Scientist: The target is a HAD-like protein from leotiomyceta: MSRAPAQEPRRFAALDPDRKSGSQGPKLDGIVFDVDGTLCEPQNYMFAEMRSALGIQKPTDILDHIYSLPQDEQEPAMQKIRDIESTAMINQTPQPGLLQLMDYLQKRGIRKGICTRNFDTPVNHLIEKFMKGHDFAPIITRDFRPPKPSPAGILHIASSWSLPSAKNLIMVGDSIDDMTAGYRAGAATVLLVNEVNAELAEHEHTDLCIKKLDELIDILEGGFTGQVGREAEGEGMKTGEMARGVLGRE

The starting design is a 70-residue minibinder: MQEEFTDEQKDEVLEFLRNGKIFQAQSFMYAEGEYYDAFKFLKALKDKVIDADDEELADAFYAIYEKWYR

Structure prediction before any mutation:
């Protein structure tokens, strides 16, 4: 009978020079951010607007409906969707503490990347409108495959930074897809908690939780320390029984 | 090419969704299918969700599926 060994928490050395002598862990190499629900507030409301504009309700699928229309009606219907998406982009709202965290990371020289399933247009709009002067490189968007929860985007970012692995990165996100992608990449994971994802705080792929982005500042200044008791990386991905154990046990 | 998902796999996910267990549904999908193709799993469920005509099921399903539109 074999049991997973006790894991040590994920750690990074303090970024505050005055605290470095007492801090533990490797140097943080960079942070990867999700966009929707993480850097900006989620815009899921637009799907209800799309259904309303098309005169449909769940469970009808938006795209299935459009493609079921007569051919000459499909483009006008699609234009309604595009207009709603454009309005949602214009109405992007930054998460609390966004600019404070970005200014801090720039001051400390911490590299920032983005890994999102969204298109490049809304991402670039968010950066230009709210984070002008802050660099995100690389930016992984919808065209990159495979998407989250695959670790591939995060590993690509690590590679672009000439790192041998993602182990000294943080992935910040708001969904299980972000936590799982970060965990599988070997990065530390930070969950931005909201009204719908609170249960994810106890998920085995989540290392730390914050309620506002600027809470990460004090955590990094003093030395990041993740939650204890997390299973070792890689062992949680070995079998379907491990995933079923997580789902069926508590 | 991806193998098709079994009716048993689809039914398991649908049962989680009917009970509002959204994270458990996602974790099951990521373990049962190749996690690179989670969207294919969701697409395979869509017709069953539409046919069921169950408001709570549809709400839970689209809470996951619509994130894949973006």
């Amino acid at each position: 009978m074999s049991r997973a060994p006790a894991q040590e928490p994920r750690r990074f050395a303090a970024l505050d020079p005055d605290r470095k002598s007492g801090s533990q862990g490797p140097k943080l190499d960079g942070i990867v951010f999700d966009v929707d629900g993480t850097l900006c507030e989620p815009q899921n409301y637009m799907f209800a607007e799309m259904r309303s504009a098309l005169g449909i309700q769940k469970p009808t699928d938006i795209l299935d409906h459009i493609y079921s229309l007569p051919q000459d009606e499909q483009e006008p219907a699609m234009q309604k969707i595009r207009d709603i998406e454009s309005t949602a982009m214009i109405n992007q709202t930054p998460q609390p503490g966004l600019l404070q965290l970005m200014d801090y990371l720039q001051k400390r020289g911490i590299r920032k990347g983005i890994c999102t399933r969204n298109f490049d247009t809304p991402v670039n709009h968010l950066i230009e409108k709210f984070m002008k002067g802050h660099d995100f490189a690389p930016i992984i968007t919808r065209d990159f495959r495979p998407p989250k929860p695959s670790p591939a985007g995060i590993l690509h970012i690590a590679s672009s930074w000439s790192l041998p692995s993602a182990k000294n990165l943080i992935m910040v996100g708001d969904s299980i897809d972000d936590m799982t992608a970060g965990y599988r990449a070997g990065a530390a994971t930070v969950l931005l908690v909201n009204e719908v994802n609170a249960e994810l705080a106890e998920h085995e792929h989540t290392d730390l939780c914050i309620k506002k982005l600027d809470e990460l500042i004090d955590i990094l200044e003093g030395g990041f320390t993740g939650q204890v008791g997390r299973e070792a990386e890689g062992e949680g991905m070995k079998t379907g029984e491990m995933a079923r154990g997580v789902l069926g046990r508590e | 090419m991806q193998e098709e998902f079994t009716d048993e796999q689809k039914d398991e996910v649908l049962e989680f969704l009917r009970n509002g267990k959204i994270f458990q549904a996602q974790s099951f999908m990521y373990a049962e299918g190749e996690y690179y193709d989670a969207f294919k799993f969701l697409k395979a469920l869509k017709d069953k969700v539409i046919d069921a005509d169950d408001e709570e099921l549809a709400d839970a399903f689209y809470a996951i599926y619509e994130k894949w539109y973006r």

Where do they meet?

Colleague: Binder helix 2 rests F23, Q26 and Y30 on a target surface that includes I176, D177, N197 and L200. Helices 3 and 4 reach target F47, R51, the K58 to D61 loop, R117 and R142. Nothing here is measured: all structures and effects on binding are computed predictions.

Scientist: In the first round, does E to D at position 66 push affinity up or down?

Colleague: Up, as predicted, making this the incumbent, the design that further edits build on. The shorter acid keeps the packing on target F47 and the salt bridge to target R51. The pose shifts and binder Y62 also reaches that arginine, so the shorter reach may seat helix 4 better.

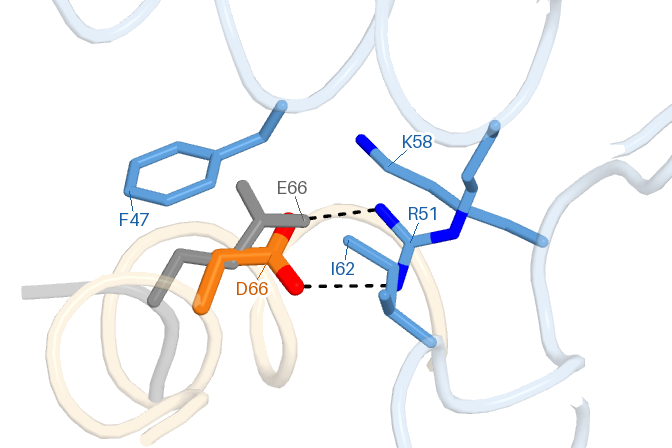
E to D at position 66, with the old side chain gray, the new one orange and target F47, R51, K58 and I62 blue. Throughout, dashed lines are the polar contacts of just the one model drawn; the text follows the consensus of the predictions, so the two can differ.

Scientist: Are K to S at position 46, W to L at position 68 and R to H at position 70 favourable or unfavourable?

Colleague: Strongly unfavourable in the prediction, with no reliable placement. In the incumbent, K46 pairs with target D61 and D64, W68 lies against target R117 and P147, and R70 pairs with target E85. Removing two positive charges may matter, but the edits can't be separated.

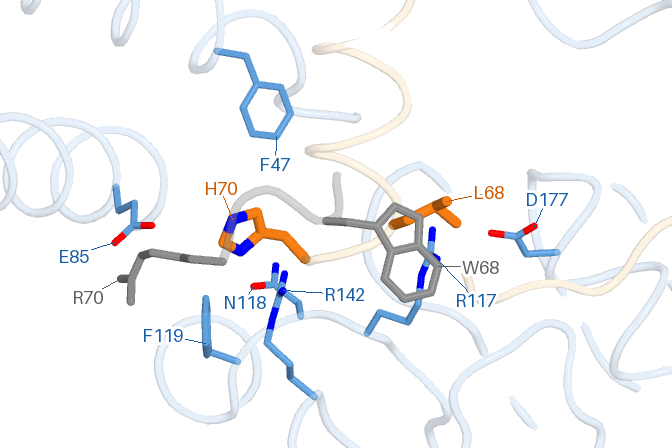
R to H at position 70 and W to L at position 68, overlaid on the earlier pose near target E85, R117 and F119.

Scientist: Do S to A at position 27, W to M at position 68 and Y to R at position 69 make a tighter or looser binder?

Colleague: Tighter, by prediction, and all three carry forward. Binder R69 trades target F47, M50 and E85 for a salt bridge to target D61 and packing on L63. Binder A27 loses a hydrogen bond to target H203, and binder M68 only grazes target R117. The pose shifts, bringing binder Y35 onto target R117 and P147. The new contacts plausibly outweigh the losses.

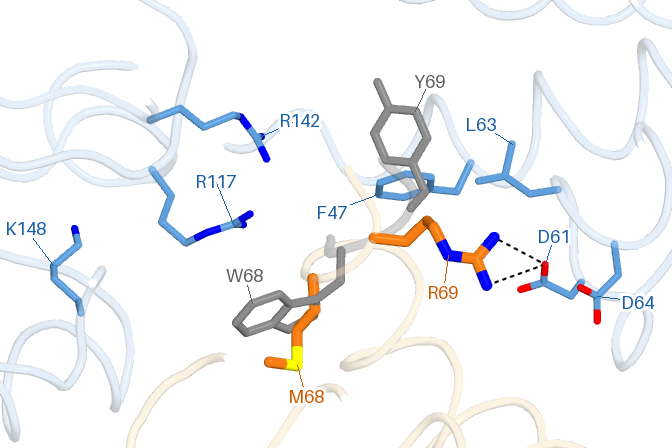
Y to R at position 69 and W to M at position 68, with target D61, L63 and R117.

Scientist: Which way do K to R at position 21 and R to K at position 69 push affinity?

Colleague: Down, in the model. Position 21 has no lasting contact either way. Binder K69 gives up target D61 and L63 and merely brushes R142, while binder R70 leaves target M46 and F47. Charge alone seems insufficient at 69, where arginine's longer reach may count.

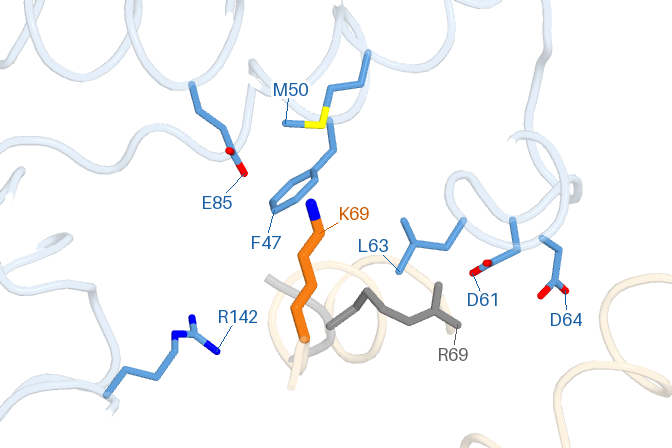
R to K at position 69, with target D61, L63 and R142.

Scientist: Do F to M at position 5, A to L at position 27 and Y to V at position 65 favour binding?

Colleague: They are predicted to be very unfavourable, leaving no dependable pose. The original residues touch the target lightly at most, so lost contacts don't explain it. Leucine might crowd target I176 and H203, or the binder's fold might suffer.

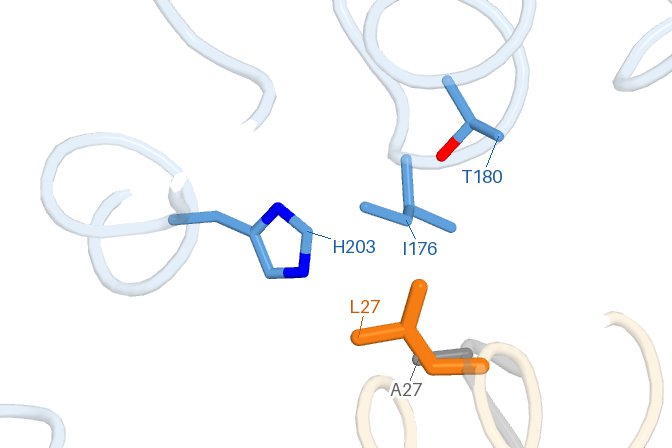
A to L at position 27, with target I176, T180 and H203.

Scientist: Take F to Y at position 28, G to S at position 33, K to L at position 67 and R to H at position 70. Tighter or looser than the incumbent?

Colleague: Far looser, as modelled, and the pose is uncertain. Binder K67 normally meets target N44, while binder R70 lies on target M46 and F47. The other two hardly engage the target. Disturbing the binder's tail is a plausible cause, though unproven.

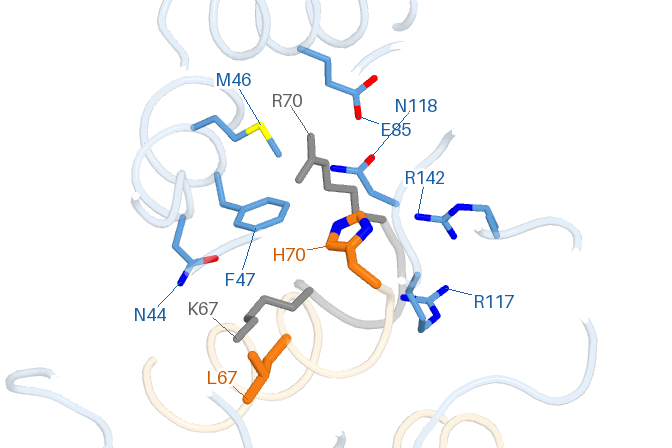
R to H at position 70 and K to L at position 67, overlaid on the earlier pose near target N44, M46 and F47.

Scientist: I'd welcome your opinion on E to Y at position 32, Y to F at position 35, Y to D at position 36 and D to E at position 66. Up or down?

Colleague: Predicted affinity falls sharply, with no trustworthy pose. The incumbent's Y35 and Y36 hydrogen-bond to target R117 and R145 respectively, and its E32 has no steady partner. This round removes both hydroxyls and undoes the helpful shortening at 66, so there are several suspects.

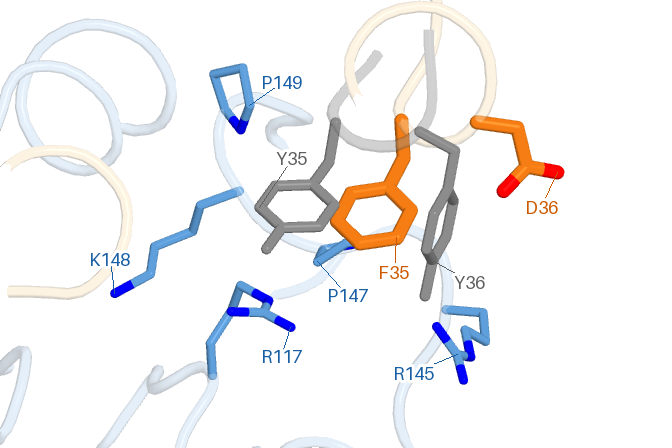
Y to F at position 35 and Y to D at position 36, overlaid on the earlier pose near target R117, R145 and P147.

Scientist: State whether Y to Q at position 65 with R to K at position 69 is favourable.

Colleague: Highly unfavourable, says the prediction, which cannot settle on a placement. Lysine again replaces the arginine that holds target D61 and L63. Binder Y65 only grazes target D61, so contacts don't explain the steeper drop. Its ring may support the fold.

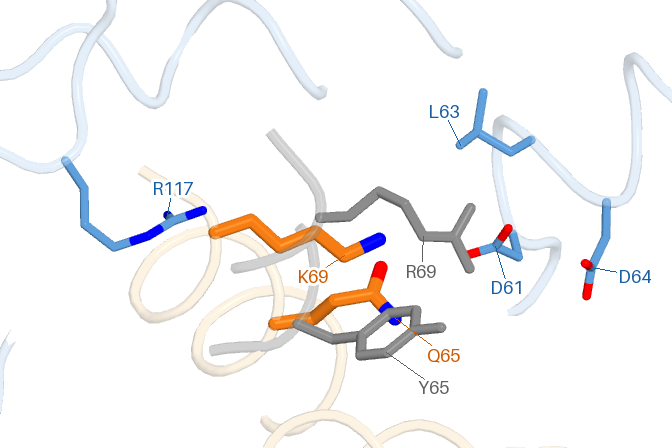
R to K at position 69 and Y to Q at position 65, overlaid on the earlier pose near target D61 and L63.

Scientist: Is the variant with F to Q at position 23, E to H at position 32 and Y to D at position 62 tighter or looser?

Colleague: Much looser, as computed. Binder Y62 spans target R51, K58, P59 and D61 and hydrogen-bonds to the loop backbone. Aspartate forms a salt bridge with target R51 and still touches K58, but loses the rest. Binder Q23 finds a hydrogen bond to the target I176 backbone in a shifted pose, and position 32 stays uninvolved. New polar contacts apparently don't replace the two rings.

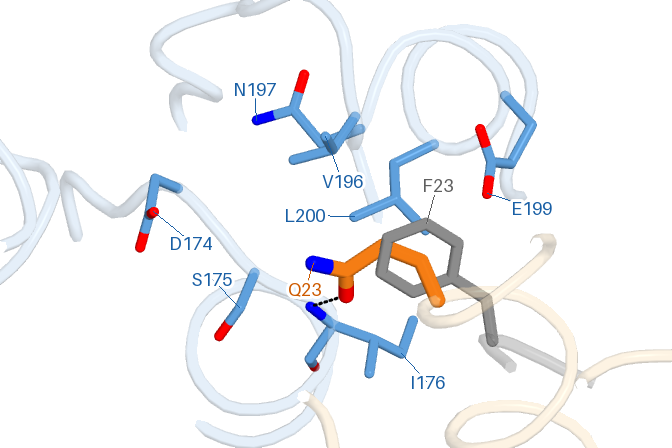
F to Q at position 23, with target S175, I176, N197 and L200.

Scientist: Does affinity rise or fall with Q to Y at position 24, A to W at position 31 and Y to Q at position 36?

Colleague: It is predicted to fall steeply. Position 36 loses its hold on target R145 and P147. The binder shifts, its Y24 meeting target A243 and V246 and its W31 brushing target G240. Those contacts outside the original site seem to be poor compensation.

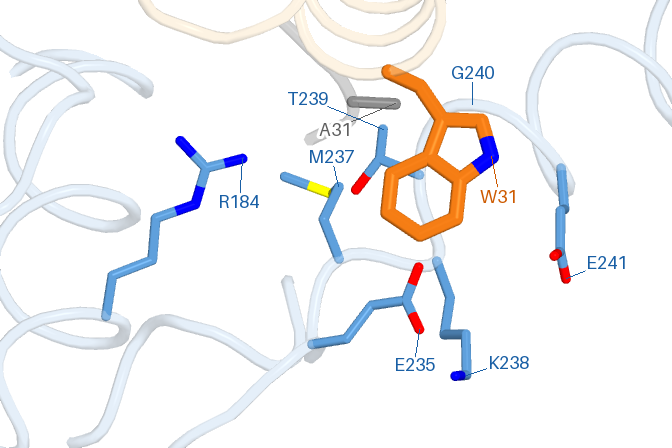
A to W at position 31, with target R184, M237 and G240.

Scientist: Are Y to D at position 35 and D to Q at position 37 favourable or unfavourable?

Colleague: Very unfavourable, in the model. Binder Y35 covers target R117, P147, K148 and P149, whereas aspartate only skims that area. Position 37 has no steady contact before or after, so losing the ring is the likelier cause.

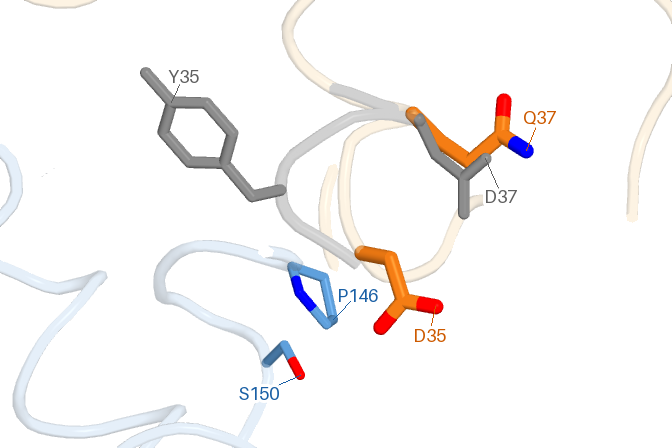
Y to D at position 35 and D to Q at position 37, with the old binder overlaid on the new pose near target P146 and S150.

Scientist: With just Y to F at position 35 and Y to D at position 36, is binding tighter or looser?

Colleague: Tighter, by prediction, and this becomes the incumbent. Binder F35 keeps a ring on target R117 and P147, so the hydroxyl appears dispensable. Binder D36 replaces a hydrogen bond to target R145 with a salt bridge. The earlier collapse involving this pair therefore probably depended on the edits at 32, 66 or both.

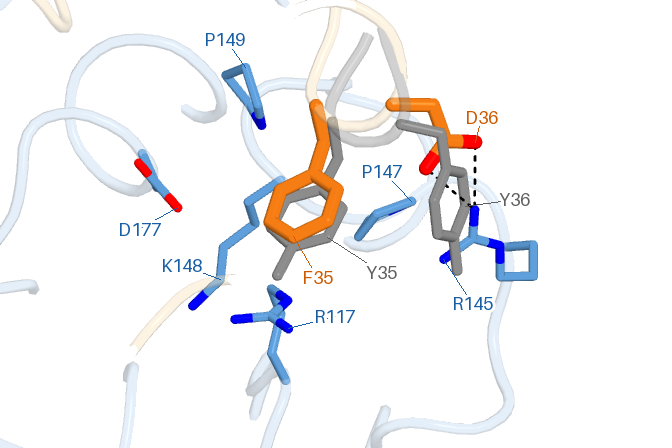
Y to F at position 35 and Y to D at position 36, with target R117, R145 and P147.

Scientist: Does Q to K at position 24 move affinity up or down?

Colleague: Neither direction, the prediction suggests, so the incumbent stays. Glutamine only brushes target E199, and lysine finds no steady partner despite its complementary charge.

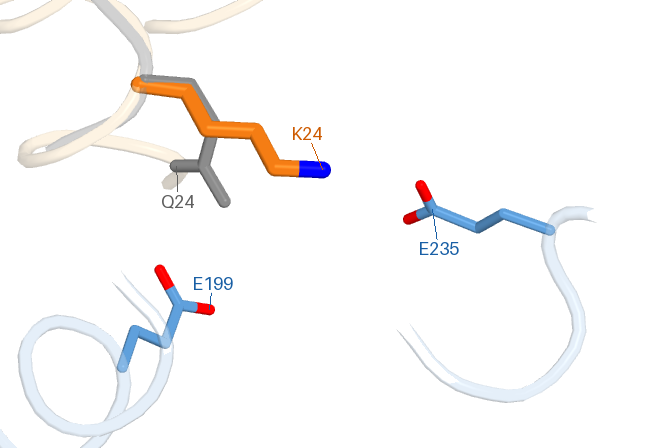
Q to K at position 24, with target E199 and E235.

Scientist: Would you call E to K at position 4 with F to K at position 23 favourable?

Colleague: Unfavourable, as modelled. Position 4 makes no lasting contact. Position 23 leaves target V196 and N197 for E199, the pose shifts, and binder K46 loses its salt bridge to target D61. A nonpolar side chain seems to suit 23 better.

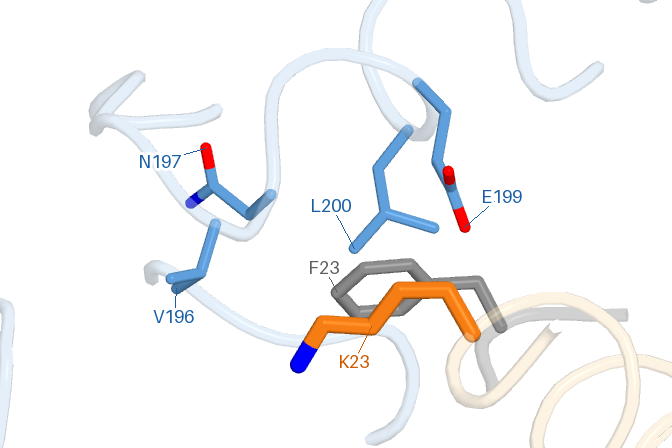
F to K at position 23, with target V196, N197 and E199.

Scientist: Consider F to I at position 23, Q to K at position 26, E to S at position 34 and E to V at position 56. Tighter or looser?

Colleague: Predicted tighter, and all four join the incumbent. Binder I23 sits against target N197 and L200. Binder K26 keeps the packing on target I176 and adds a salt bridge to D177. Position 34 gives up its salt bridge to target R184, and position 56 has no steady contact. The helix 2 edits are plausible contributors, but neither is isolated.

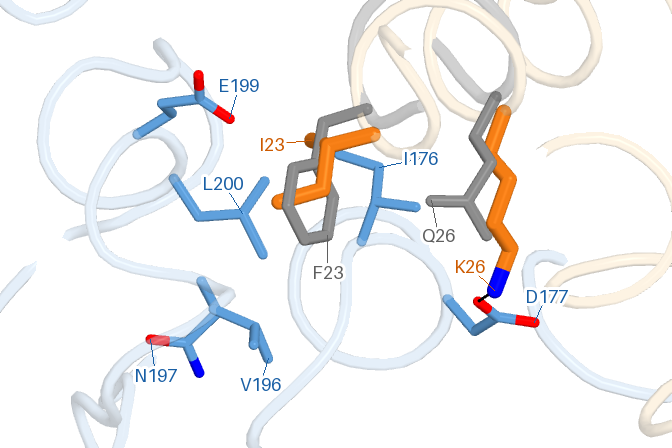
F to I at position 23 and Q to K at position 26, with target I176, D177, N197 and L200.

Scientist: Which way does affinity go with Q to K at position 24, K to A at position 40 and I to K at position 50?

Colleague: Far down, in the prediction, with no reliable pose. The incumbent's Q24 now hydrogen-bonds to target E199, its K40 has no steady partner, and its I50 rests on target P59. Since lysine at 24 was neutral earlier, I suspect the charge placed against that proline, though position 40 could matter too.

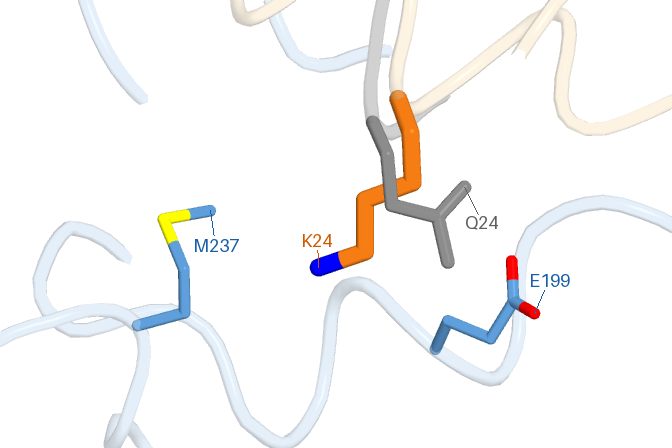
Q to K at position 24, overlaid on the earlier pose near target E199 and M237.

Scientist: Is Q to K at position 24 with G to L at position 33 favourable or unfavourable?

Colleague: Neither; it looks neutral in the model, and the incumbent stands. Position 24 exchanges its hydrogen bond to target E199 for a salt bridge, apparently an even trade, and position 33 stays unengaged. That points further toward 40 or 50 in the previous round.

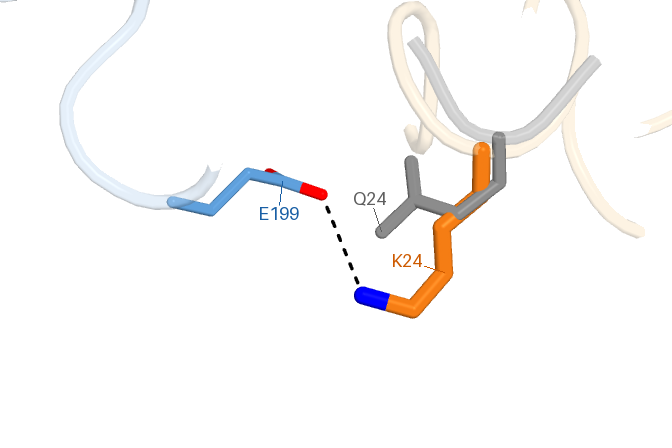
Q to K at position 24, with target E199.

Scientist: Which design is best overall?

Colleague: The incumbent, predicted to bind far better than the start. It carries I23, K26, A27, S34, F35, D36, V56, D66, M68 and R69: MQEEFTDEQKDEVLEFLRNGKIIQAKAFMYAEGSFDDAFKFLKALKDKVIDADDEVLADAFYAIYDKMRR

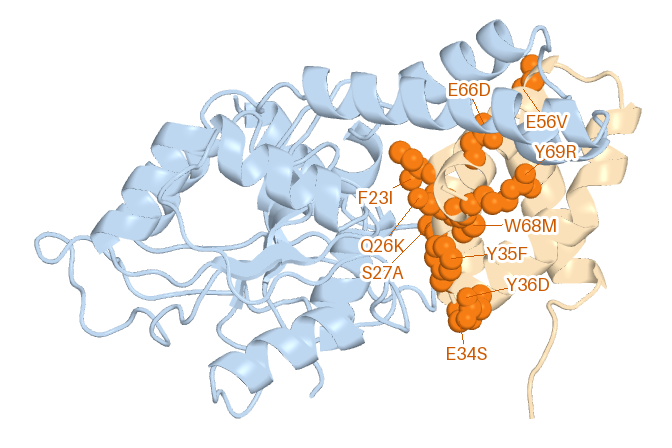
The final complex, with the target pale blue, the binder pale orange and side chains that differ from the start as orange spheres.

Scientist: What does this target want from a binder?

Colleague: The predictions favour nonpolar packing flanked by matched charges. On helix 2, that means a hydrophobic residue at 23 for target N197 and L200, with lysine at 26, a small residue at 27 and tyrosine at 30 around target I176 and D177. On helix 3, they favour a ring at 35 against target R117 and P147, an acid at 36 for target R145, lysine at 46 for target D64 and isoleucine at 50 on target P59. Toward the tail, they favour tyrosine at 62 across that proline's loop, aspartate at 66 for target R51, arginine at 69 for target D61 and arginine at 70 on target M46 and F47.

They disfavour variants that put polar residues at 23 or 50, replace the rings at 35 or 62 with acids, or carry lysine at 69 or histidine at 70. Only the gain at 66 comes from a lone edit, so the other preferences are inferred from contacts and grouped edits.